An exposed phenylalanine sat at the centre of the binding site on the target, a bacterial HEPN domain-containing protein, with mostly nonpolar residues on one side of it and charged residues on the other. All structures and binding outcomes described here were computed predictions, and none was measured experimentally.

Target sequence: MNEEAVRLWVQKAEDDLQAGKLLMQTENPITWIVCFHMQQCVEKYLKAFLIFHGREQPRTHNIPALVNLCAEIDPSFGQLKSRGVRELTRYAIIFRYGEEPYTPDQKETQRAIELAERTRSLVRQRLVQAGMVLEQE

Starting minibinder, 90 residues: SLYKKVAEAFLALNKKQITEAVKEIVKQVPPKIRLVVIDIGMFVKSVLDAQETSGAEITPEELGRIVKNLLKKATDEDLEKIAEIAKKNQ

The predicted pose of the binder on its target:
Amino acid sequence: MNEEAVRLWVQKAEDDLQAGKLLMQTENPITWIVCFHMQQCVEKYLKAFLIFHGREQPRTHNIPALVNLCAEIDPSFGQLKSRGVRELTRYAIIFRYGEEPYTPDQKETQRAIELAERTRSLVRQRLVQAGMVLEQE
Amino acid sequence: SLYKKVAEAFLALNKKQITEAVKEIVKQVPPKIRLVVIDIGMFVKSVLDAQETSGAEITPEELGRIVKNLLKKATDEDLEKIAEIAKKNQ
Repeated sequence: MNEEAVRLWVQKAEDDLQAGKLLMQTENPITWIVCFHMQQCVEKYLKAFLIFHGREQPRTHNIPALVNLCAEIDPSFGQLKSRGVRELTRYAIIFRYGEEPYTPDQKETQRAIELAERTRSLVRQRLVQAGMVLEQE
Repeated sequence: SLYKKVAEAFLALNKKQITEAVKEIVKQVPPKIRLVVIDIGMFVKSVLDAQETSGAEITPEELGRIVKNLLKKATDEDLEKIAEIAKKNQ
């Protein structure tokens, strides 16, 4: 059990969630950056779950692949399979191409936020159910 | 460009140094760009995590374009000050 490593990954994910939410409070948020932070939050939470269960985590931004790996351990992660999960992978890739950023609209941005929130809730619930003590929300 | 200079300065820092640089920068820039500086710091920290966990890399040119988008309302004087303070925190 790598409880200390899991706590570090959870904290990193929480930092990304906070960063994206803070940016959304500004007058003119740059929505692709919000979505990037939500992708990082989701990735880090899924990796925290895999680490907790002693699994090798791939070096990837492929969120559907991470969801599938988590679902092999706990089928309830299948609830995360959605169009939004496929969309998230693109946000991590965008900053590598050097082109002008794609600008997600309000609905796409909200989907990314909601998916990060759902992933957070699922992972935290399962870690607590498995006996891990986490910081209060 | 000055945007690239800012990007290079931030990419030379670790996460702890970014935190300290941002704290110093926000004291010395106009209020209108303080939140943007904070957002840049949080973004670069997350990019560093992505580099560690997935091998993703960002060039100073790529980050410079992002910085340009975020800091388009900053003056050249502001950009030079940001870059200088960030380099000082290395």

The binder faced the target mainly through its third and fourth helices. On helix 3, F43, S46 and V47 surrounded the target's central phenylalanine, F36, while I66 and L70 on helix 4 rested against target I33 and I30, respectively. Each mutant carried one swap and was compared with the template, the best design up to that point.

The D39K swap made the modelled interaction much weaker. Binder D39, on helix 3, had rested against target L23, whereas the lysine mutant could not be placed reliably on the target. A long, positively charged side chain may have been a poor match for this nonpolar spot. The starting design remained the template.

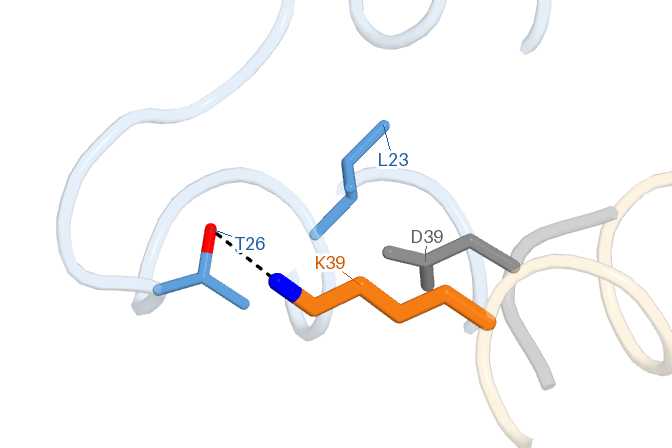
D39K near target L23 and T26, with the old side chain in gray, the new one in orange and target residues in blue. Each close-up shows one of several predicted models, with close polar atoms joined by dashes; the text goes by what most predictions agree on, which may be fewer bonds.

With E62L, the modelled interaction became stronger, and this mutant became the template. On helix 4, the glutamate had grazed target F95, Y97 and G98, while the leucine lay lightly against W32 and E99. Elsewhere, binder A50 settled onto target F36 and binder R65 formed a salt bridge with target E100, as packing against target T26, L23 and W9 was lost. The gain may have come from this reseating more than from the leucine's own contacts.

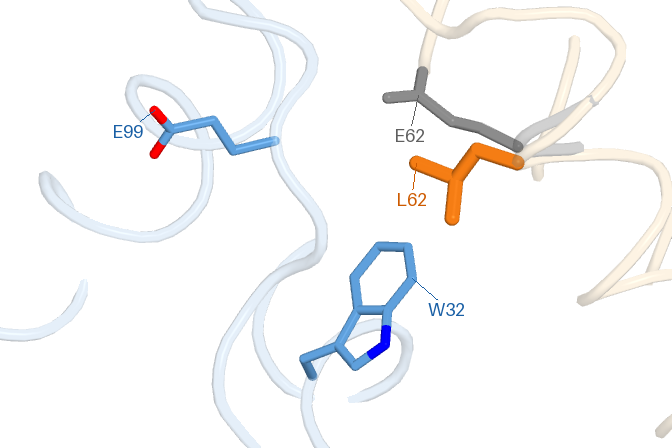
E62L with target W32 and E99, the old binder superimposed on the new pose.

E57R weakened the modelled interaction and was not kept. The glutamate, in a binder loop, had only brushed target F95, and the arginine brushed both F95 and R96. Bringing a positive charge near R96 may have been unfavourable, although such faint contacts offered no firm explanation.

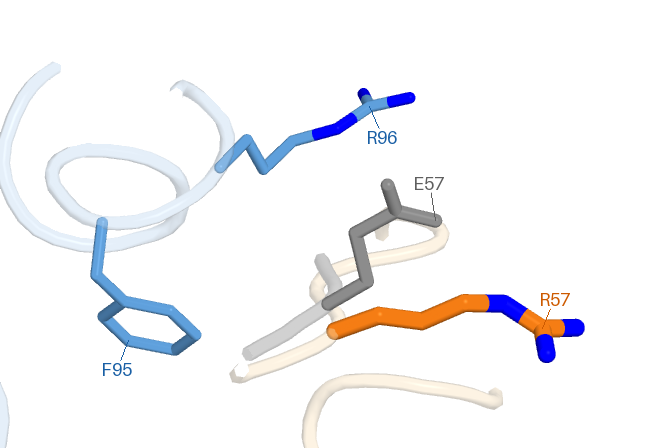
E57R beside target F95 and R96.

The L70H mutant had a far weaker modelled interaction than the template. Binder L70 had packed against target I30, and with histidine there, no dependable binding arrangement emerged. The flat, polar ring probably could not reproduce the close fit between two aliphatic side chains.

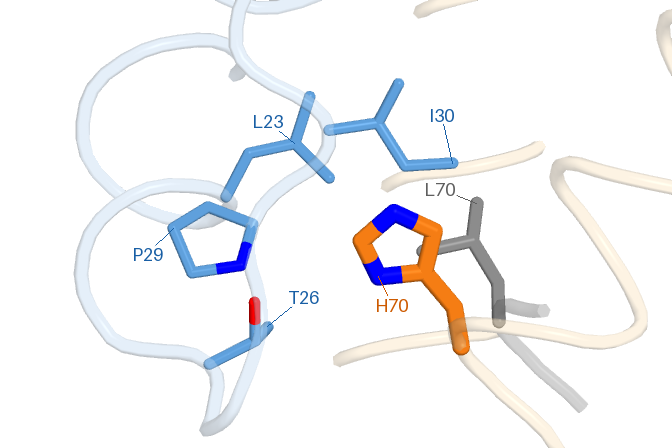
L70H with target L23, T26, P29 and I30.

A50L also left the modelled interaction much weaker. The template's alanine, on helix 3, lay directly against target F36, whereas the mutant's position on the target was uncertain. The likely cause was crowding, since a space suited to one methyl group might not admit leucine without pushing the helix away.

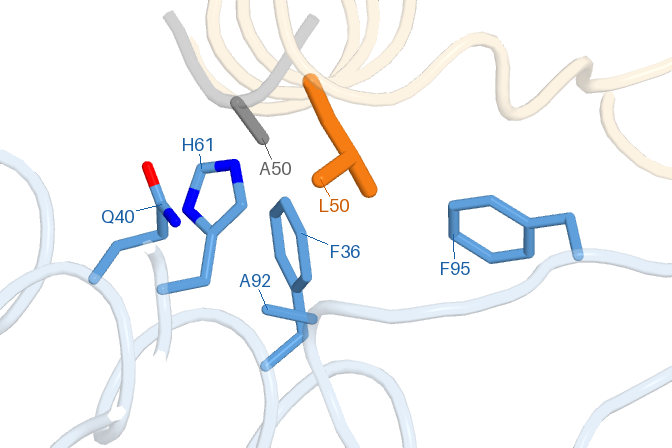
A50L among target F36, Q40, H61, A92 and F95.

After the F43R swap, the modelled interaction weakened sharply. Binder F43 had contacted target W32, I33, F36, H37 and F95, a largely aromatic and nonpolar cluster, and the arginine mutant had no well-defined placement. The swap presumably both removed the ring's packing and put a charge where it would be costly to shed water.

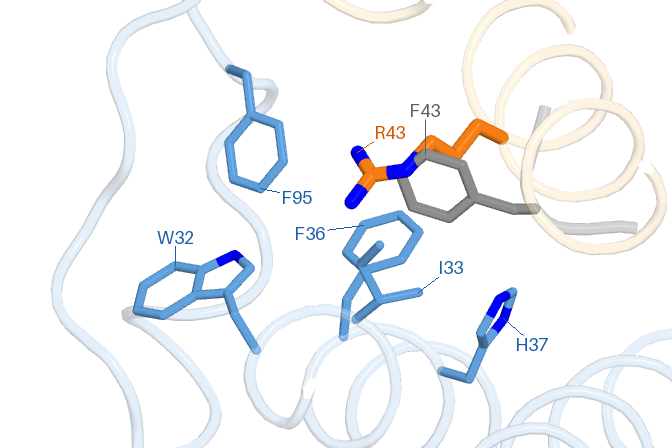
F43R surrounded by target W32, I33, F36, H37 and F95.

D49W gave a weaker modelled interaction. The aspartate on helix 3 had formed a salt bridge with target K44, which the tryptophan traded for packing against L8, W9, K12 and K44. New contacts appeared elsewhere, including a salt bridge from binder K73 to target E27, but binder F43 left target W32 and binder S46 left target F36. The added surface apparently did not repay the lost charge pair and looser central packing.

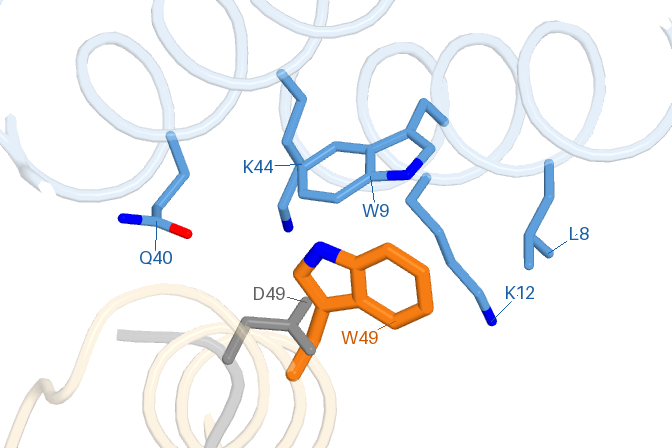
D49W with target L8, W9, K12, Q40 and K44.

The modelled interaction got weaker with M42H as well. Both side chains packed from helix 3 against target A19, but in the mutant binder F43 lost contact with target H37. Binder K15 also moved away from the like charge of target K12, evidently without enough benefit to compensate. Flexible, nonpolar methionine may have fitted over the alanine better than a polar ring.

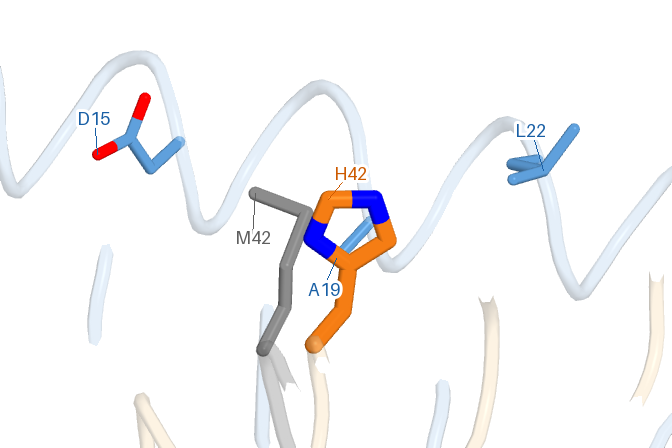
M42H facing target D15, A19 and L22.

E52D, which shortened an acidic side chain on helix 3, weakened the modelled interaction. Both residues made a backbone hydrogen bond with target R59, and the mutant even gained a salt bridge between binder K73 and target E27. The contacts did not explain the decline, and the template still carried only E62L.

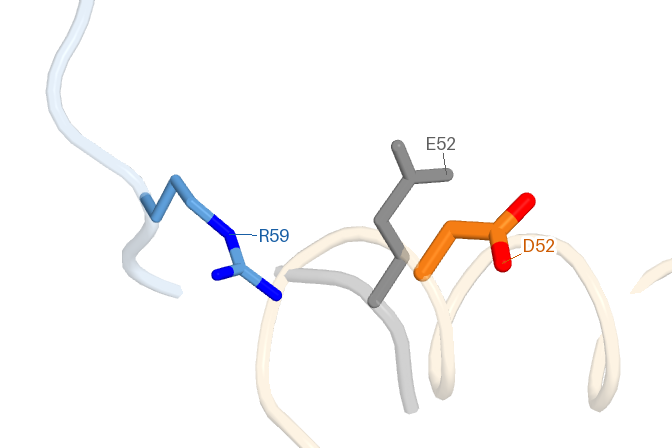
E52D next to target R59.

N69R strengthened the modelled interaction, giving the template E62L/N69R. On helix 4, asparagine and arginine both packed against target I30, so the contacts showed no clear reason for the gain. The longer side chain may have covered I30 better, and its positive charge may have suited nearby target E100.

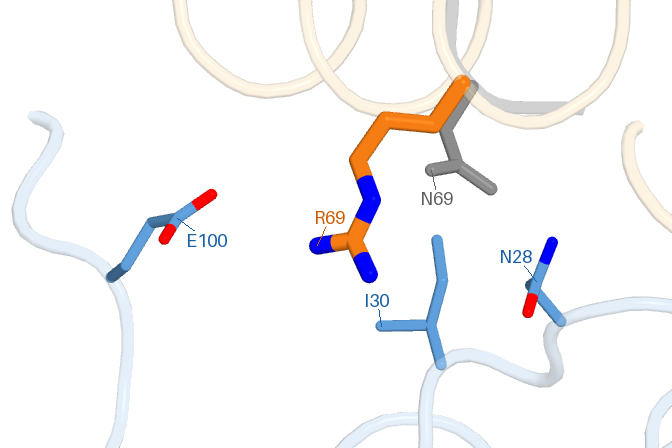
N69R with target N28, I30 and E100.

In the F43K mutant, the modelled interaction was far weaker. In this template, phenylalanine had nestled among target W32, I33, F36 and H37, and with lysine the binder could not be positioned with confidence. Together with the arginine result, this suggested that the cluster tolerated a flexible, positive side chain poorly in place of the ring.

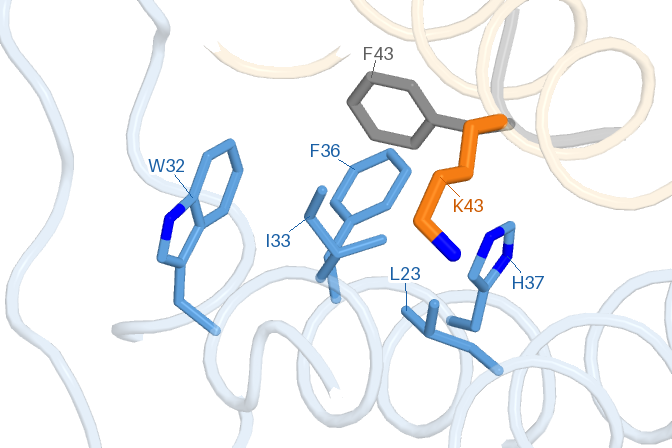
F43K superimposed on the earlier design's pose, with target L23, W32, I33, F36 and H37.

A86L produced a stronger modelled interaction and was carried forward. Neither alanine nor leucine at this position on helix 5 made lasting contact with the target. Leucine might have improved the binder's internal packing, but nothing at the interface accounted for the result.

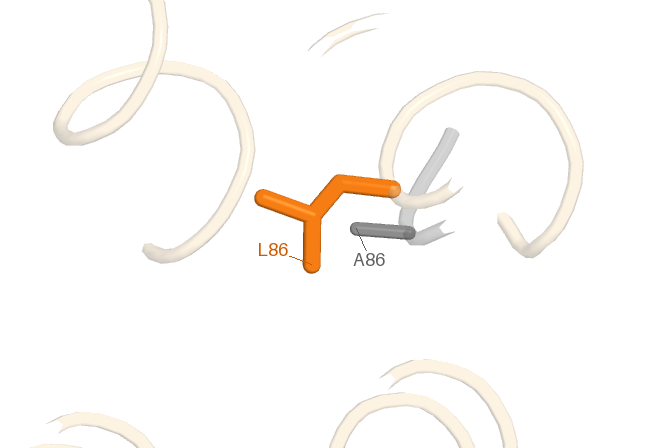
A86L in the binder, with no target residue near enough to be drawn.

S46N greatly weakened the modelled interaction. The serine on helix 3 had hydrogen-bonded to target D16 while lying against F36. Asparagine kept both contacts and added a hydrogen bond to K44 and packing on Q40, and binder D39 and M42 also gained contacts. However, binder F43, V47 and D49 lost their packing against target H37, F36 and K44, respectively. The larger side chain probably displaced the helix, so that extra hydrogen bonds came at the expense of the central fit.

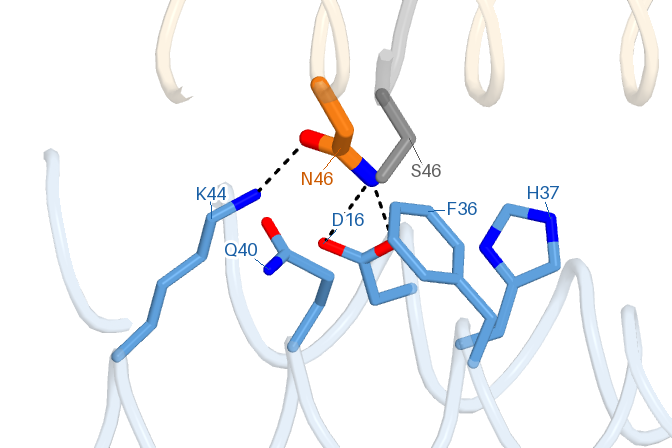
S46N among target D16, F36, H37, Q40 and K44.

The modelled interaction grew stronger with T59S, and the template became T59S/E62L/N69R/A86L. In the binder loop between helices 3 and 4, threonine had only skimmed target G98. Serine hydrogen-bonded to the backbone of G98 and packed against target Y97. Removing the methyl group plausibly let the hydroxyl approach the target loop more closely.

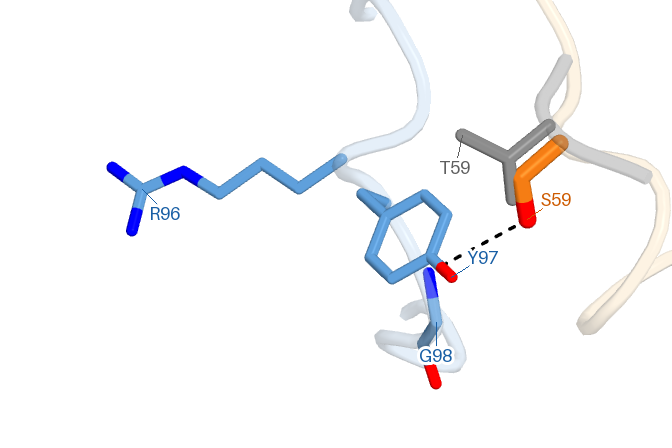
T59S beside target R96, Y97 and G98.

D49E made the modelled interaction much weaker. Like aspartate, glutamate formed a salt bridge with target K44 and lay near the like charge of target D16, but its packing shifted from K44 to K12. Taken with D49W, this suggested that charge alone was insufficient and that the position favoured the short reach of aspartate, although the contacts changed little for so large a loss.

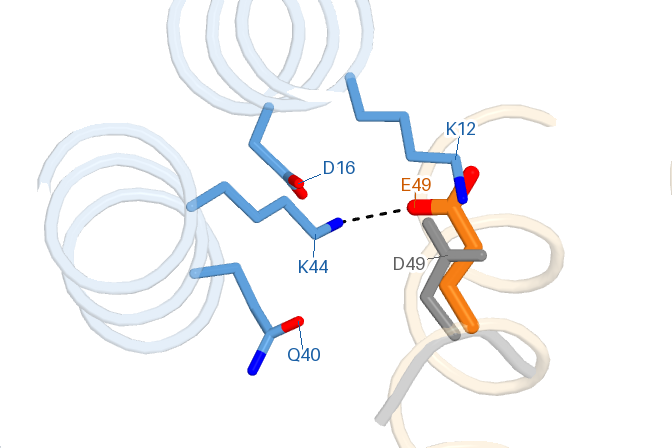
D49E with target K12, D16, Q40 and K44.

The D39L mutant showed a stronger modelled interaction and replaced the template. Aspartate had by then been making only marginal contact with target A19, L22 and L23, whereas leucine packed against all three. A preference for a nonpolar partner on this patch would explain both this gain and the earlier loss with lysine.

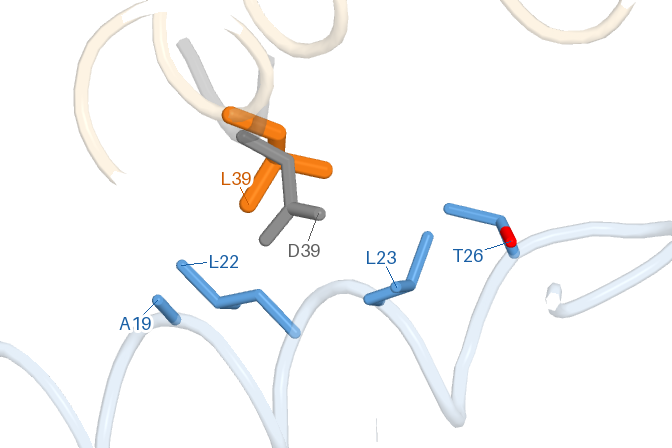
D39L facing target A19, L22, L23 and T26.

K72Q left the modelled interaction essentially unchanged, and the template was retained. The lysine, in a binder loop after helix 4, had scarcely reached target N28, and glutamine made no persistent contact. The position appeared too peripheral for this swap to matter.

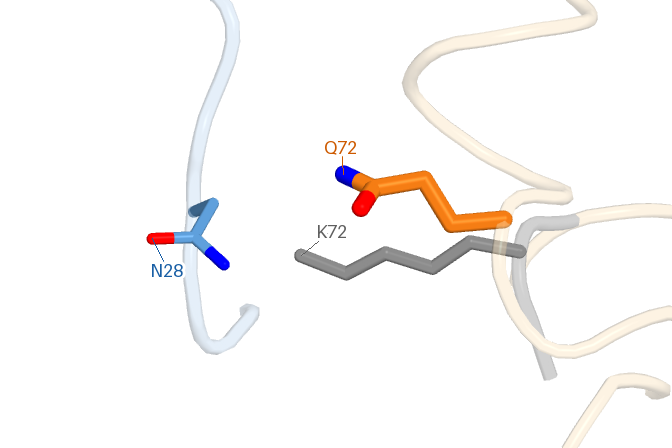
K72Q near target N28.

With T53D, the modelled interaction stayed about level, so the swap was not adopted. Threonine on helix 3 had lightly touched target E43, K47 and R59. Aspartate formed a salt bridge with K47 and a backbone hydrogen bond with R59, but also sat close to the negative charge of E43. Attraction and repulsion may have roughly cancelled.

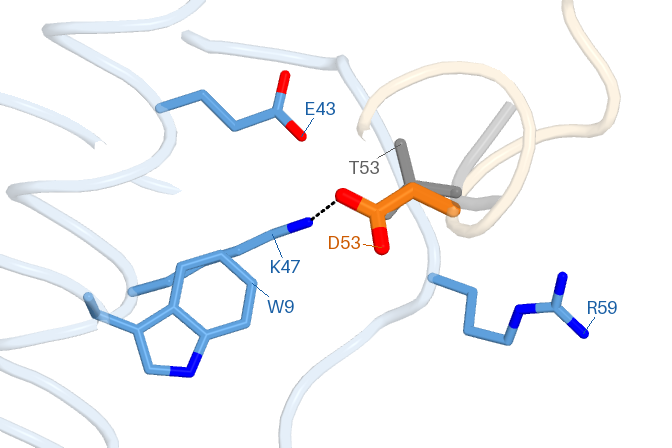
T53D with target W9, E43, K47 and R59.

The best design overall was D39L/T59S/E62L/N69R/A86L. Its modelled interaction was far stronger than that of the starting design, and its interface was predicted with confidence.

Final sequence: SLYKKVAEAFLALNKKQITEAVKEIVKQVPPKIRLVVILIGMFVKSVLDAQETSGAEISPELLGRIVKRLLKKATDEDLEKIAEILKKNQ

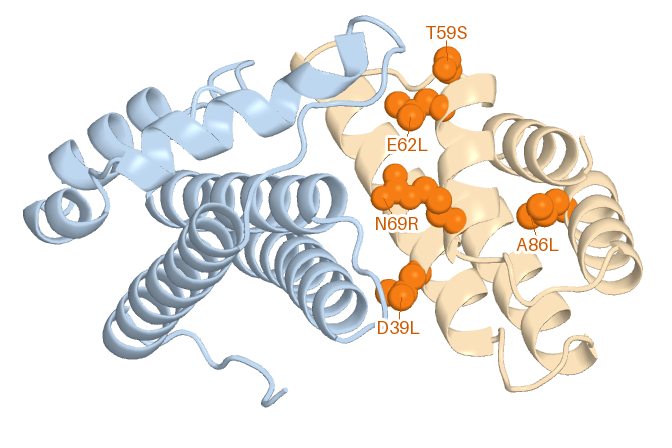
The whole final complex, with the target in pale blue, the binder in pale orange and the side chains that differ from the start as orange spheres.

Taken together, the predictions favoured a binder that fitted helix 3 closely over target F36 and covered the adjoining nonpolar surface. This meant phenylalanine at binder position 43 against target W32, I33, F36 and H37, with compact side chains at S46, V47 and A50 around F36. Nonpolar L39 and M42 suited the patch formed by target A19, L22 and L23. On helix 4, L62, I66 and L70 extended the cover across target W32, I33 and I30.

The favoured polar contacts were those that left this packing intact. Binder S46 hydrogen-bonded to target D16, the short acid D49 paired with target K44, and S59 reached the backbone of target G98. In the final complex, binder R69 both lay against target I30 and formed a salt bridge with target E100. Leucine was also preferred at binder position 86, away from the interface.

The predictions disfavoured positive charges at binder positions 39 and 43, histidine in place of the nonpolar residues at 42 and 70, and larger side chains at 46, 49 and 50. For less evident reasons, they also disfavoured aspartate at 52 and arginine at 57. Additional contacts brought no net predicted benefit when they came with looser packing around target F36.